Q: What is the target, and where is its binding site?

A: It is a DUF4864 domain-containing protein from Mesorhizobium. The site is a largely helical surface with a hydrophobic patch among polar and charged residues.

Q: Here is the target: MAAFVVCAALSQPAYAQSVGAVNAHIDSLLKVDHTGFLAAFKFLQLNIADGTKIGQEYEYPVTITVDGKERIFATYEDLLPVYDQIITPAVIKVVKQQKYKDLKVSSKGIMFDKGQLWVNAFCVDGEACTGTSWEISVINH

The first baseline is this 69-residue minibinder: MSEAVRDELRRLIPNFFKLFGNYLRRKSENRERLGLDDPEEAARELARDLREFAAFFPLVLRDFFEANA

The predicted pose of the binder on its target:
């Protein structure tokens, strides 16, 4: 006599990462306080197409690795003229469509979608580190 | 609303204001460095930034509450 058991109550759909899990990973993997990141994420999402808004508050000099090559920007005025070359329409679409709960956190930063854009946490005021600046760190076209 | 969510909200609000405060301060520093010292234009840009900040904050709160519902 063959017995089969239907364990529908034990079957769970693949569990999507929650916002809380993303925040906990920011704390544990990046070793920084996550609490400023939701606002920074939303600011980036709303303004990514506007180079006059993104990067104003960055802690210069900044390094953005573009397609595997480090590019160093000493000032905001150095970034602004090349912003649209770096932040292409395809990258803008990735950022605007990104759901917070689908972000992938690692010790190397926070990855959007398939890695077309990464952000990382940097200290405000250098060694004094009076706060956290969330900045674009990697672009892959 | 749970105690954990309430604690997150208490931290979210001051961090949001820090974000925008840093933005406004850095923008002012960038203008000074460039010699863009037209006070009427600076005032118009500040007014626009404040209006955009006021419109932006509810969107952050909406996303926060949707995420923690």

What is the evidence?

A: Structures and binding effects are all predicted; no binder here has been made or tested.

Q: If the binder's Leu12→Asn/Leu19→Ile were the only difference from the baseline, would binding remain the same?

A: In helix 1, Leu12 grazes target Thr35 and Leu19 rests on target Ala39. Predicted binding falls sharply. No reliable pose emerges, so contacts cannot explain why.

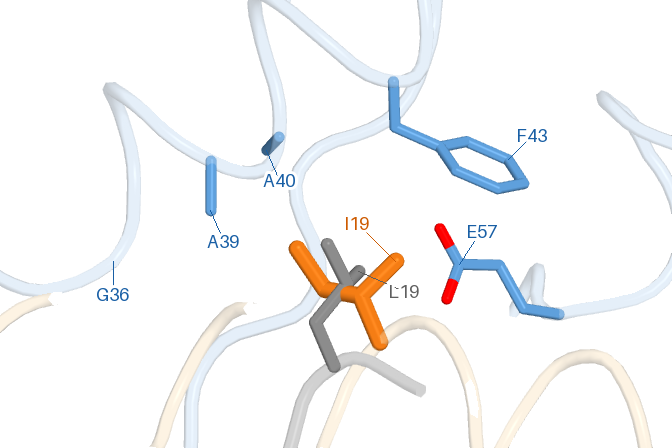
Leu19→Ile near target Ala39 and Phe43, with the old side chain gray, the new orange and target residues blue. Each close-up shows one of several predicted models, with close polar atoms joined by dashes; the discussion ignores those that don't recur across predictions.

Q: Is Leu19→Phe an improvement?

A: Leu19 touches only target Ala39. Yes, a large predicted improvement, and the new baseline. Phe19 reaches target Ala40 and Phe43, so its larger ring probably covers the hydrophobic patch better.

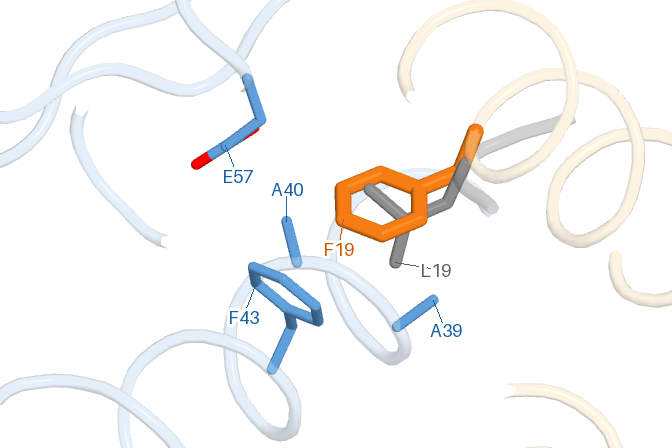
Leu19→Phe beside target Ala39, Ala40, Phe43 and Glu57.

Q: Imagine Val60→Glu/Arg62→Trp. How would affinity compare?

A: In helix 2, Val60 contacts target Leu38, Ala39 and Lys42, while Arg62 sits near that like-charged lysine. Expected affinity is far lower, with no dependable pose. Burying glutamate's charge may be costly, but neither replacement is isolated.

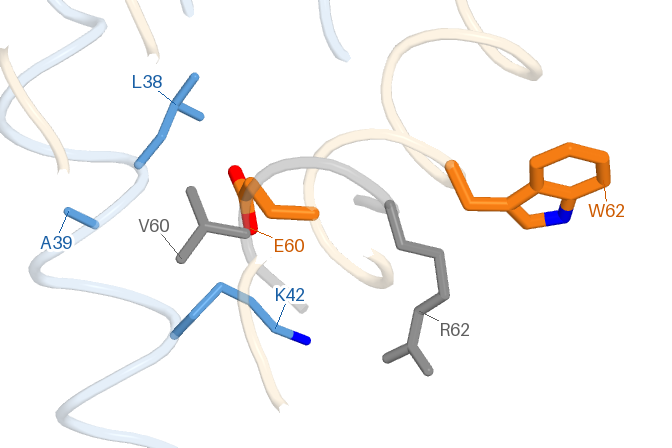
Val60→Glu/Arg62→Trp near target Leu38, Ala39 and Lys42.

Q: How would you categorise Arg25→His/Ala67→Pro?

A: Arg25 forms a salt bridge with target Glu59; Ala67, ending helix 2, touches target Val19. The pair is modelled as strongly affinity-reducing. His25 loses the bridge and Pro67 meets target Tyr15. Both lost charge and helix disruption by proline could contribute.

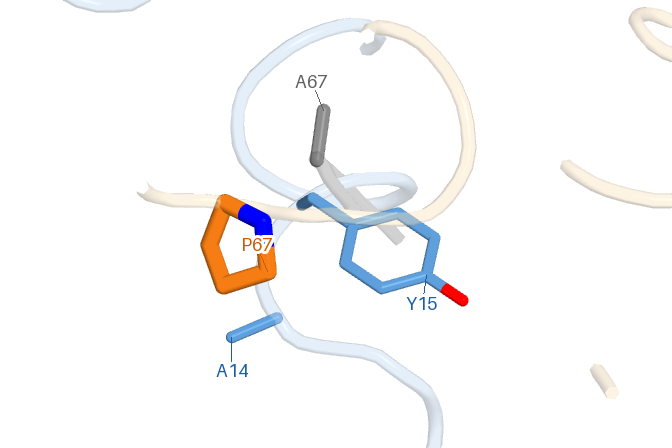
Ala67→Pro near target Ala14 and Tyr15, with the old binder overlaid on the new pose.

Q: Would binding stay the same with Asp7→Glu/Phe56→Leu?

A: Asp7 has no lasting target contact; Phe56, in helix 2, lies against target Ala39, Lys42, Phe43 and Leu46. Predicted binding increases, making this mutant the baseline. Glu7 also lacks a partner, and Leu56 keeps target Lys42 and Phe43. Binder Phe16 and Phe19 now reach target Ala39, perhaps because leucine leaves room, though neither replacement can take sole credit.

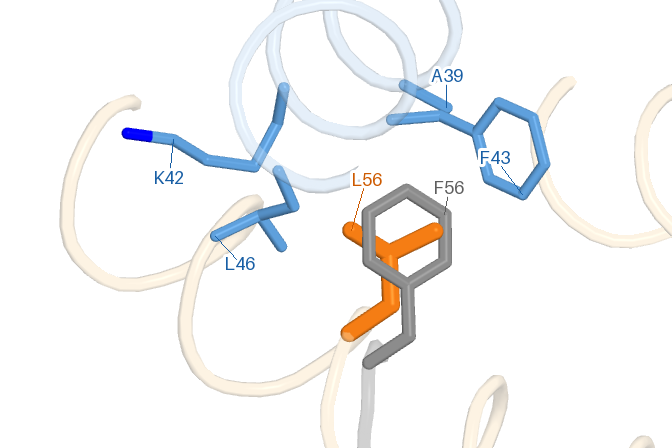
Phe56→Leu beside target Ala39, Lys42, Phe43 and Leu46.

Q: Does Leu12→Gly/Phe19→Met improve on that?

A: Leu12 now rests on target Thr35 and Leu38, and Phe19 on target Ala39, Ala40, Phe43 and Glu57. The prediction is a big step backward. Gly12 only brushes the threonine and Met19 keeps just the alanines, suggesting poorer hydrophobic coverage.

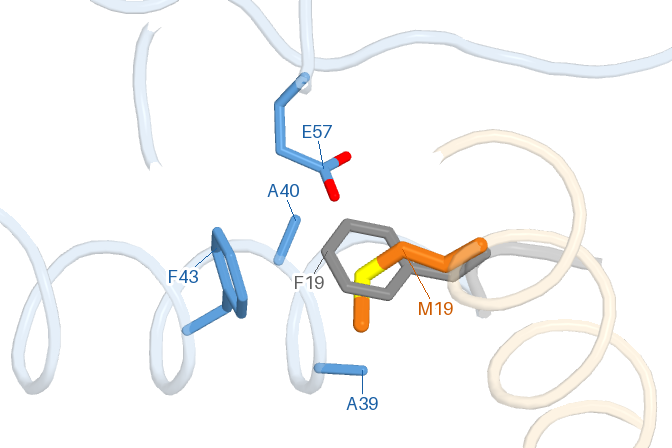
Phe19→Met beside target Ala39, Ala40, Phe43 and Glu57.

Q: Imagine Leu12→Gly alone. How would affinity compare?

A: That removes the side chain covering target Thr35 and Leu38. Computed affinity is far lower, even with Phe19 intact. Gly12 hardly reaches the threonine, and glycine's flexibility may also loosen the helix.

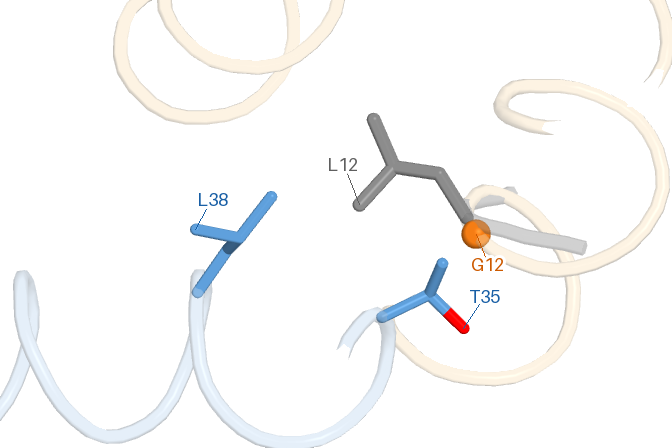
Leu12→Gly beside target Thr35 and Leu38.

Q: Is Ala4→Glu enhancing, reducing or neutral?

A: Ala4, early in helix 1, has no stable target contact. The replacement is predicted to be affinity-neutral. Glu4 finds no partner either, probably lying outside the interface.

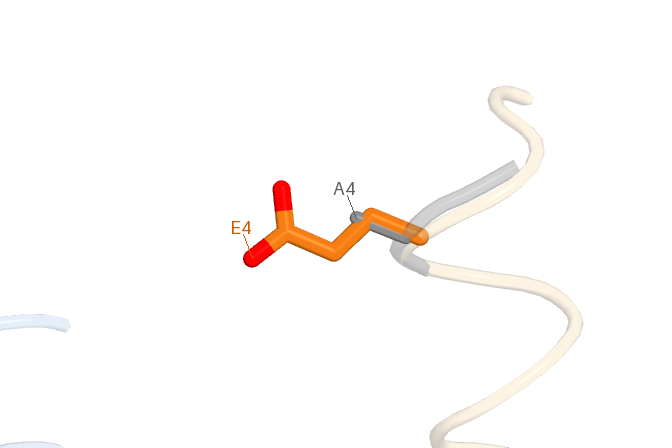
Ala4→Glu, with no target residue close enough to draw.

Q: With only Lys27→Val, would binding remain the same?

A: Lys27, in helix 1, leans on target Gln56. Modelled binding decreases. Val27 keeps that contact, so the cost may lie in lost positive charge or valine's poor fit to helices.

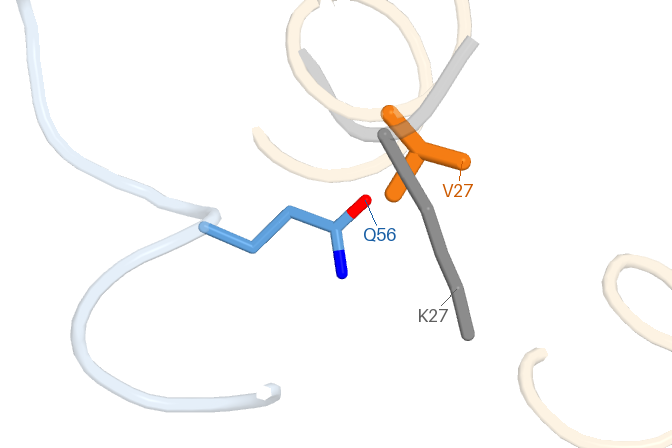
Lys27→Val beside target Gln56.

Q: Is Arg11→Phe/Glu52→Met an improvement?

A: Arg11 pairs with target Asp33 and touches target Thr35; Glu52, in helix 2, pairs with target Lys53. No, it is a large predicted setback. Phe11 disengages, while Met52 meets target Phe43, Leu46 and Lys53. That packing apparently cannot repay the lost salt bridges and binder Leu12's lost contacts.

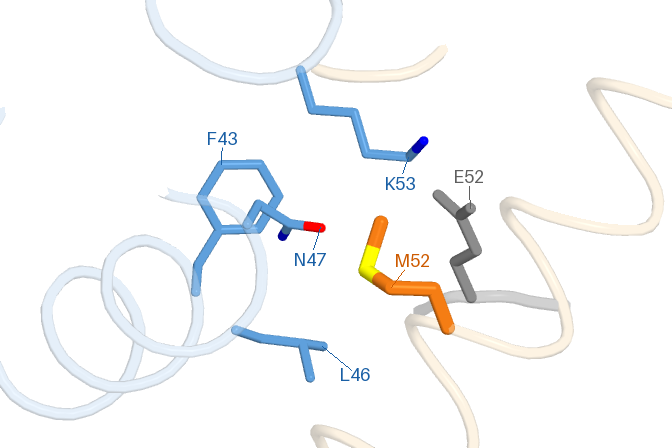
Glu52→Met near target Phe43, Leu46, Asn47 and Lys53.

Q: Picture Lys27→Tyr. What happens to affinity?

A: The lysine's partner is again target Gln56. Expected affinity is lower. Tyr27 still touches it, as valine does, hinting that charge matters here beyond simple contact.

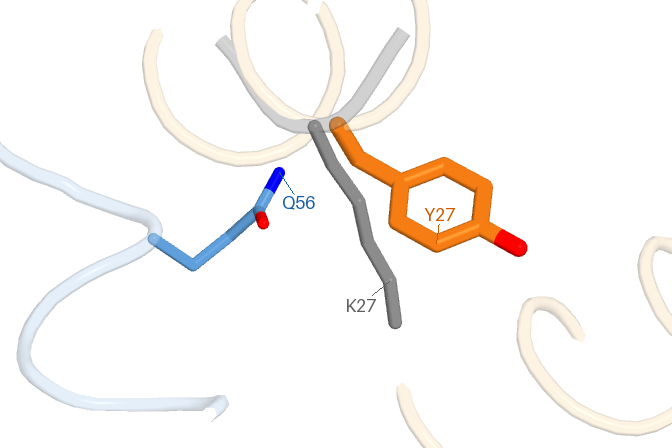
Lys27→Tyr beside target Gln56.

Q: Which category fits Leu12→Gly/Phe20→Ala?

A: Leu12 covers target Thr35 and Leu38; Phe20 has no consistent target contact. The prediction is affinity-reducing, though less severely than for Leu12→Gly alone. Gly12 again surrenders its packing, the likely cost; the contacts do not clearly explain the milder drop.

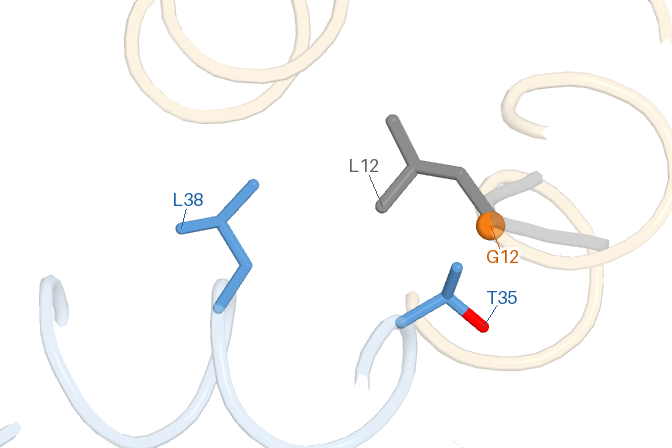
Leu12→Gly near target Thr35 and Leu38.

Q: Would Leu12→Gly/Lys27→Leu leave binding unchanged?

A: Leu12 meets target Thr35 and Leu38, and Lys27 target Gln56. No, predicted binding drops steeply. There is no trustworthy pose to interpret, but the glycine alone could account for a large loss.

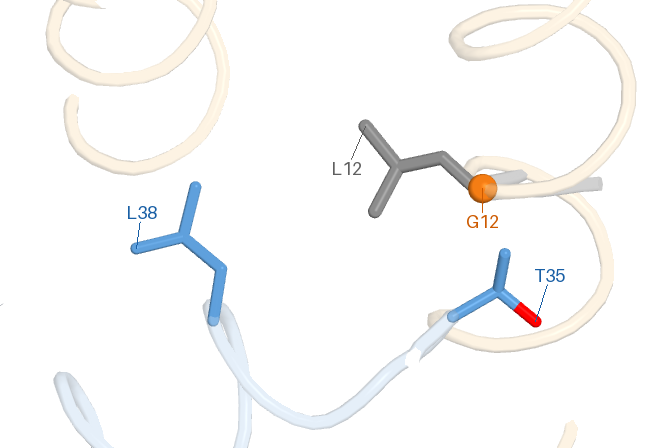
Leu12→Gly with target Thr35 and Leu38.

Q: Does Arg26→Asn improve on the baseline?

A: Arg26 lies along target Glu57, Tyr58 and Glu59, forming a salt bridge with the last and hydrogen bonds to the target's Glu57 backbone and Ser133. The mutant is predicted to be on par. Asn26 hydrogen-bonds to target Glu59 and the backbones of target Glu57 and Tyr58, which plausibly compensates. The baseline keeps arginine.

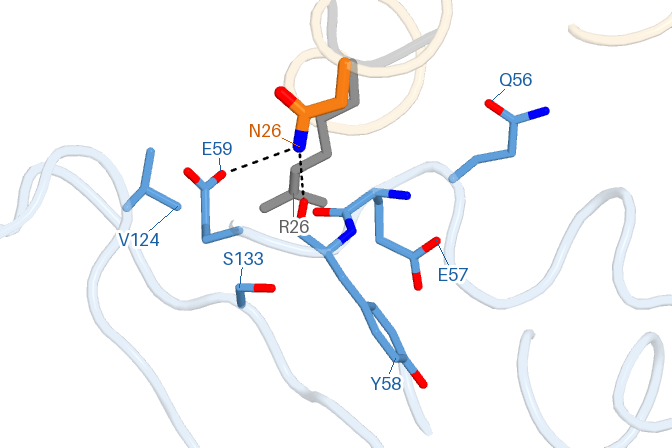
Arg26→Asn near target Glu57, Tyr58, Glu59 and Ser133.

Q: Imagine Arg33→Asp/Glu52→Asp. How would affinity compare?

A: Binder Arg33 touches target Thr75 and pairs with target Glu77; Glu52 pairs with target Lys53. Computed affinity is far lower. Asp52 preserves its bridge, but the binder's new Asp33 faces target Glu77. Repulsion is a likely cause, although the replacements are not separated.

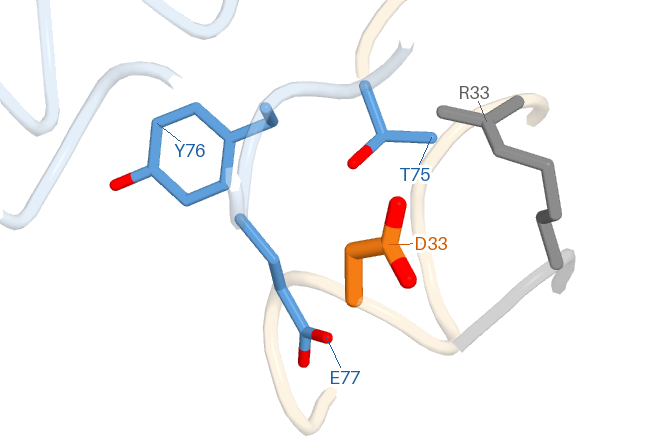
Arg33→Asp near target Thr75, Tyr76 and Glu77, with the old binder overlaid on the new pose.

Q: How would you categorise Glu8→Ala/Arg11→Gly?

A: Glu8 hydrogen-bonds to target His34, and Arg11 engages target Asp33 and Thr35. The pair is modelled as strongly affinity-reducing. Neither new residue holds a target contact and binder Leu12 loses its packing, suggesting this end of helix 1 loses its grip.

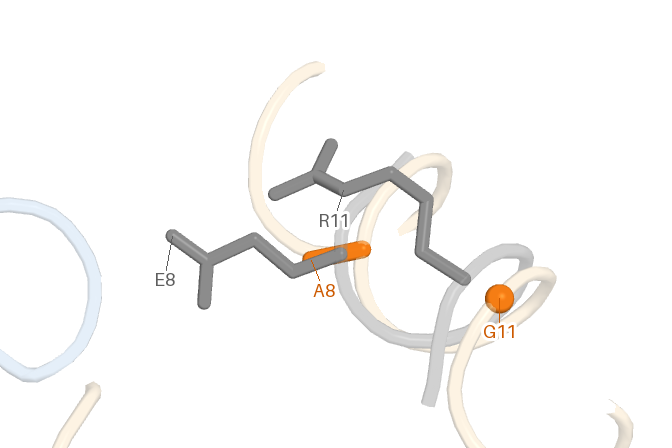
Glu8→Ala/Arg11→Gly, with the old binder overlaid on the new pose and no target residue close enough to draw.

Q: Would binding remain the same with Lys27→Val/Leu34→Arg?

A: Lys27 touches target Gln56, and Leu34 target Tyr76 and Glu77. Yes, predicted binding is about the same, and the baseline stands. Both new residues keep those partners. Since Lys27→Val alone is unfavorable, Arg34 appears to compensate, perhaps by restoring positive charge near target Glu77.

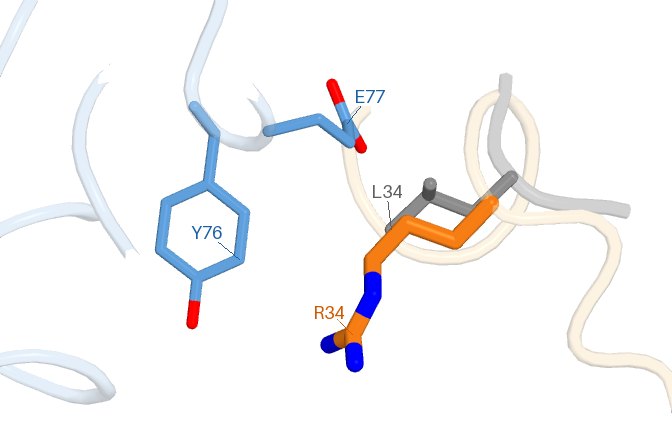
Leu34→Arg beside target Tyr76 and Glu77.

Q: Which design is best overall?

A: The one carrying Asp7→Glu/Leu19→Phe/Phe56→Leu, predicted to bind far better than the start, with a confidently modelled interface: MSEAVREELRRLIPNFFKFFGNYLRRKSENRERLGLDDPEEAARELARDLREFAALFPLVLRDFFEANA

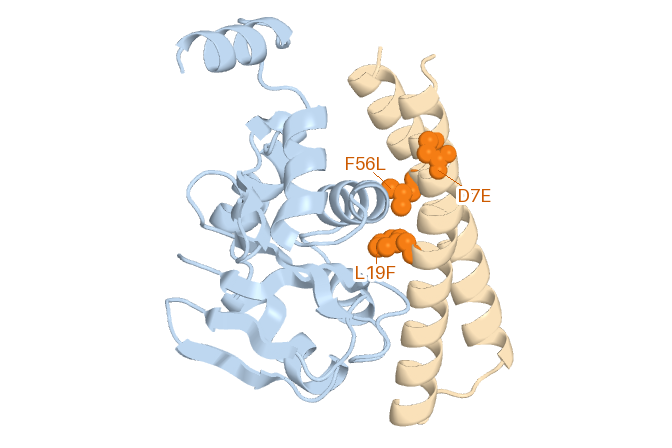
The final complex, with the target pale blue, the binder pale orange and the side chains of Asp7→Glu/Leu19→Phe/Phe56→Leu as orange spheres.

Q: What does this target want from a binder?

A: The predictions favor a hydrophobic centre: leucine at binder position 12 against target Thr35 and Leu38, and an aromatic ring at 19 against target Ala40 and Phe43. Paired replacements also suggest moderate-sized nonpolar side chains at 56 and 60.

Around that centre, they favor complementary polar partners, on evidence also from pairs: binder Glu8, Arg11, Arg25 and Arg33 facing target His34, Asp33, Glu59 and Glu77, respectively. Positive charge at binder position 27 or 34 seems useful, while 26 accepts hydrogen-bonding asparagine and 4 tolerates glutamate.

They argue against glycine at 12 and, more tentatively, against acidic residues at 33 or 60, proline at 67, and giving up the salt bridges at 11 and 52 for hydrophobic bulk.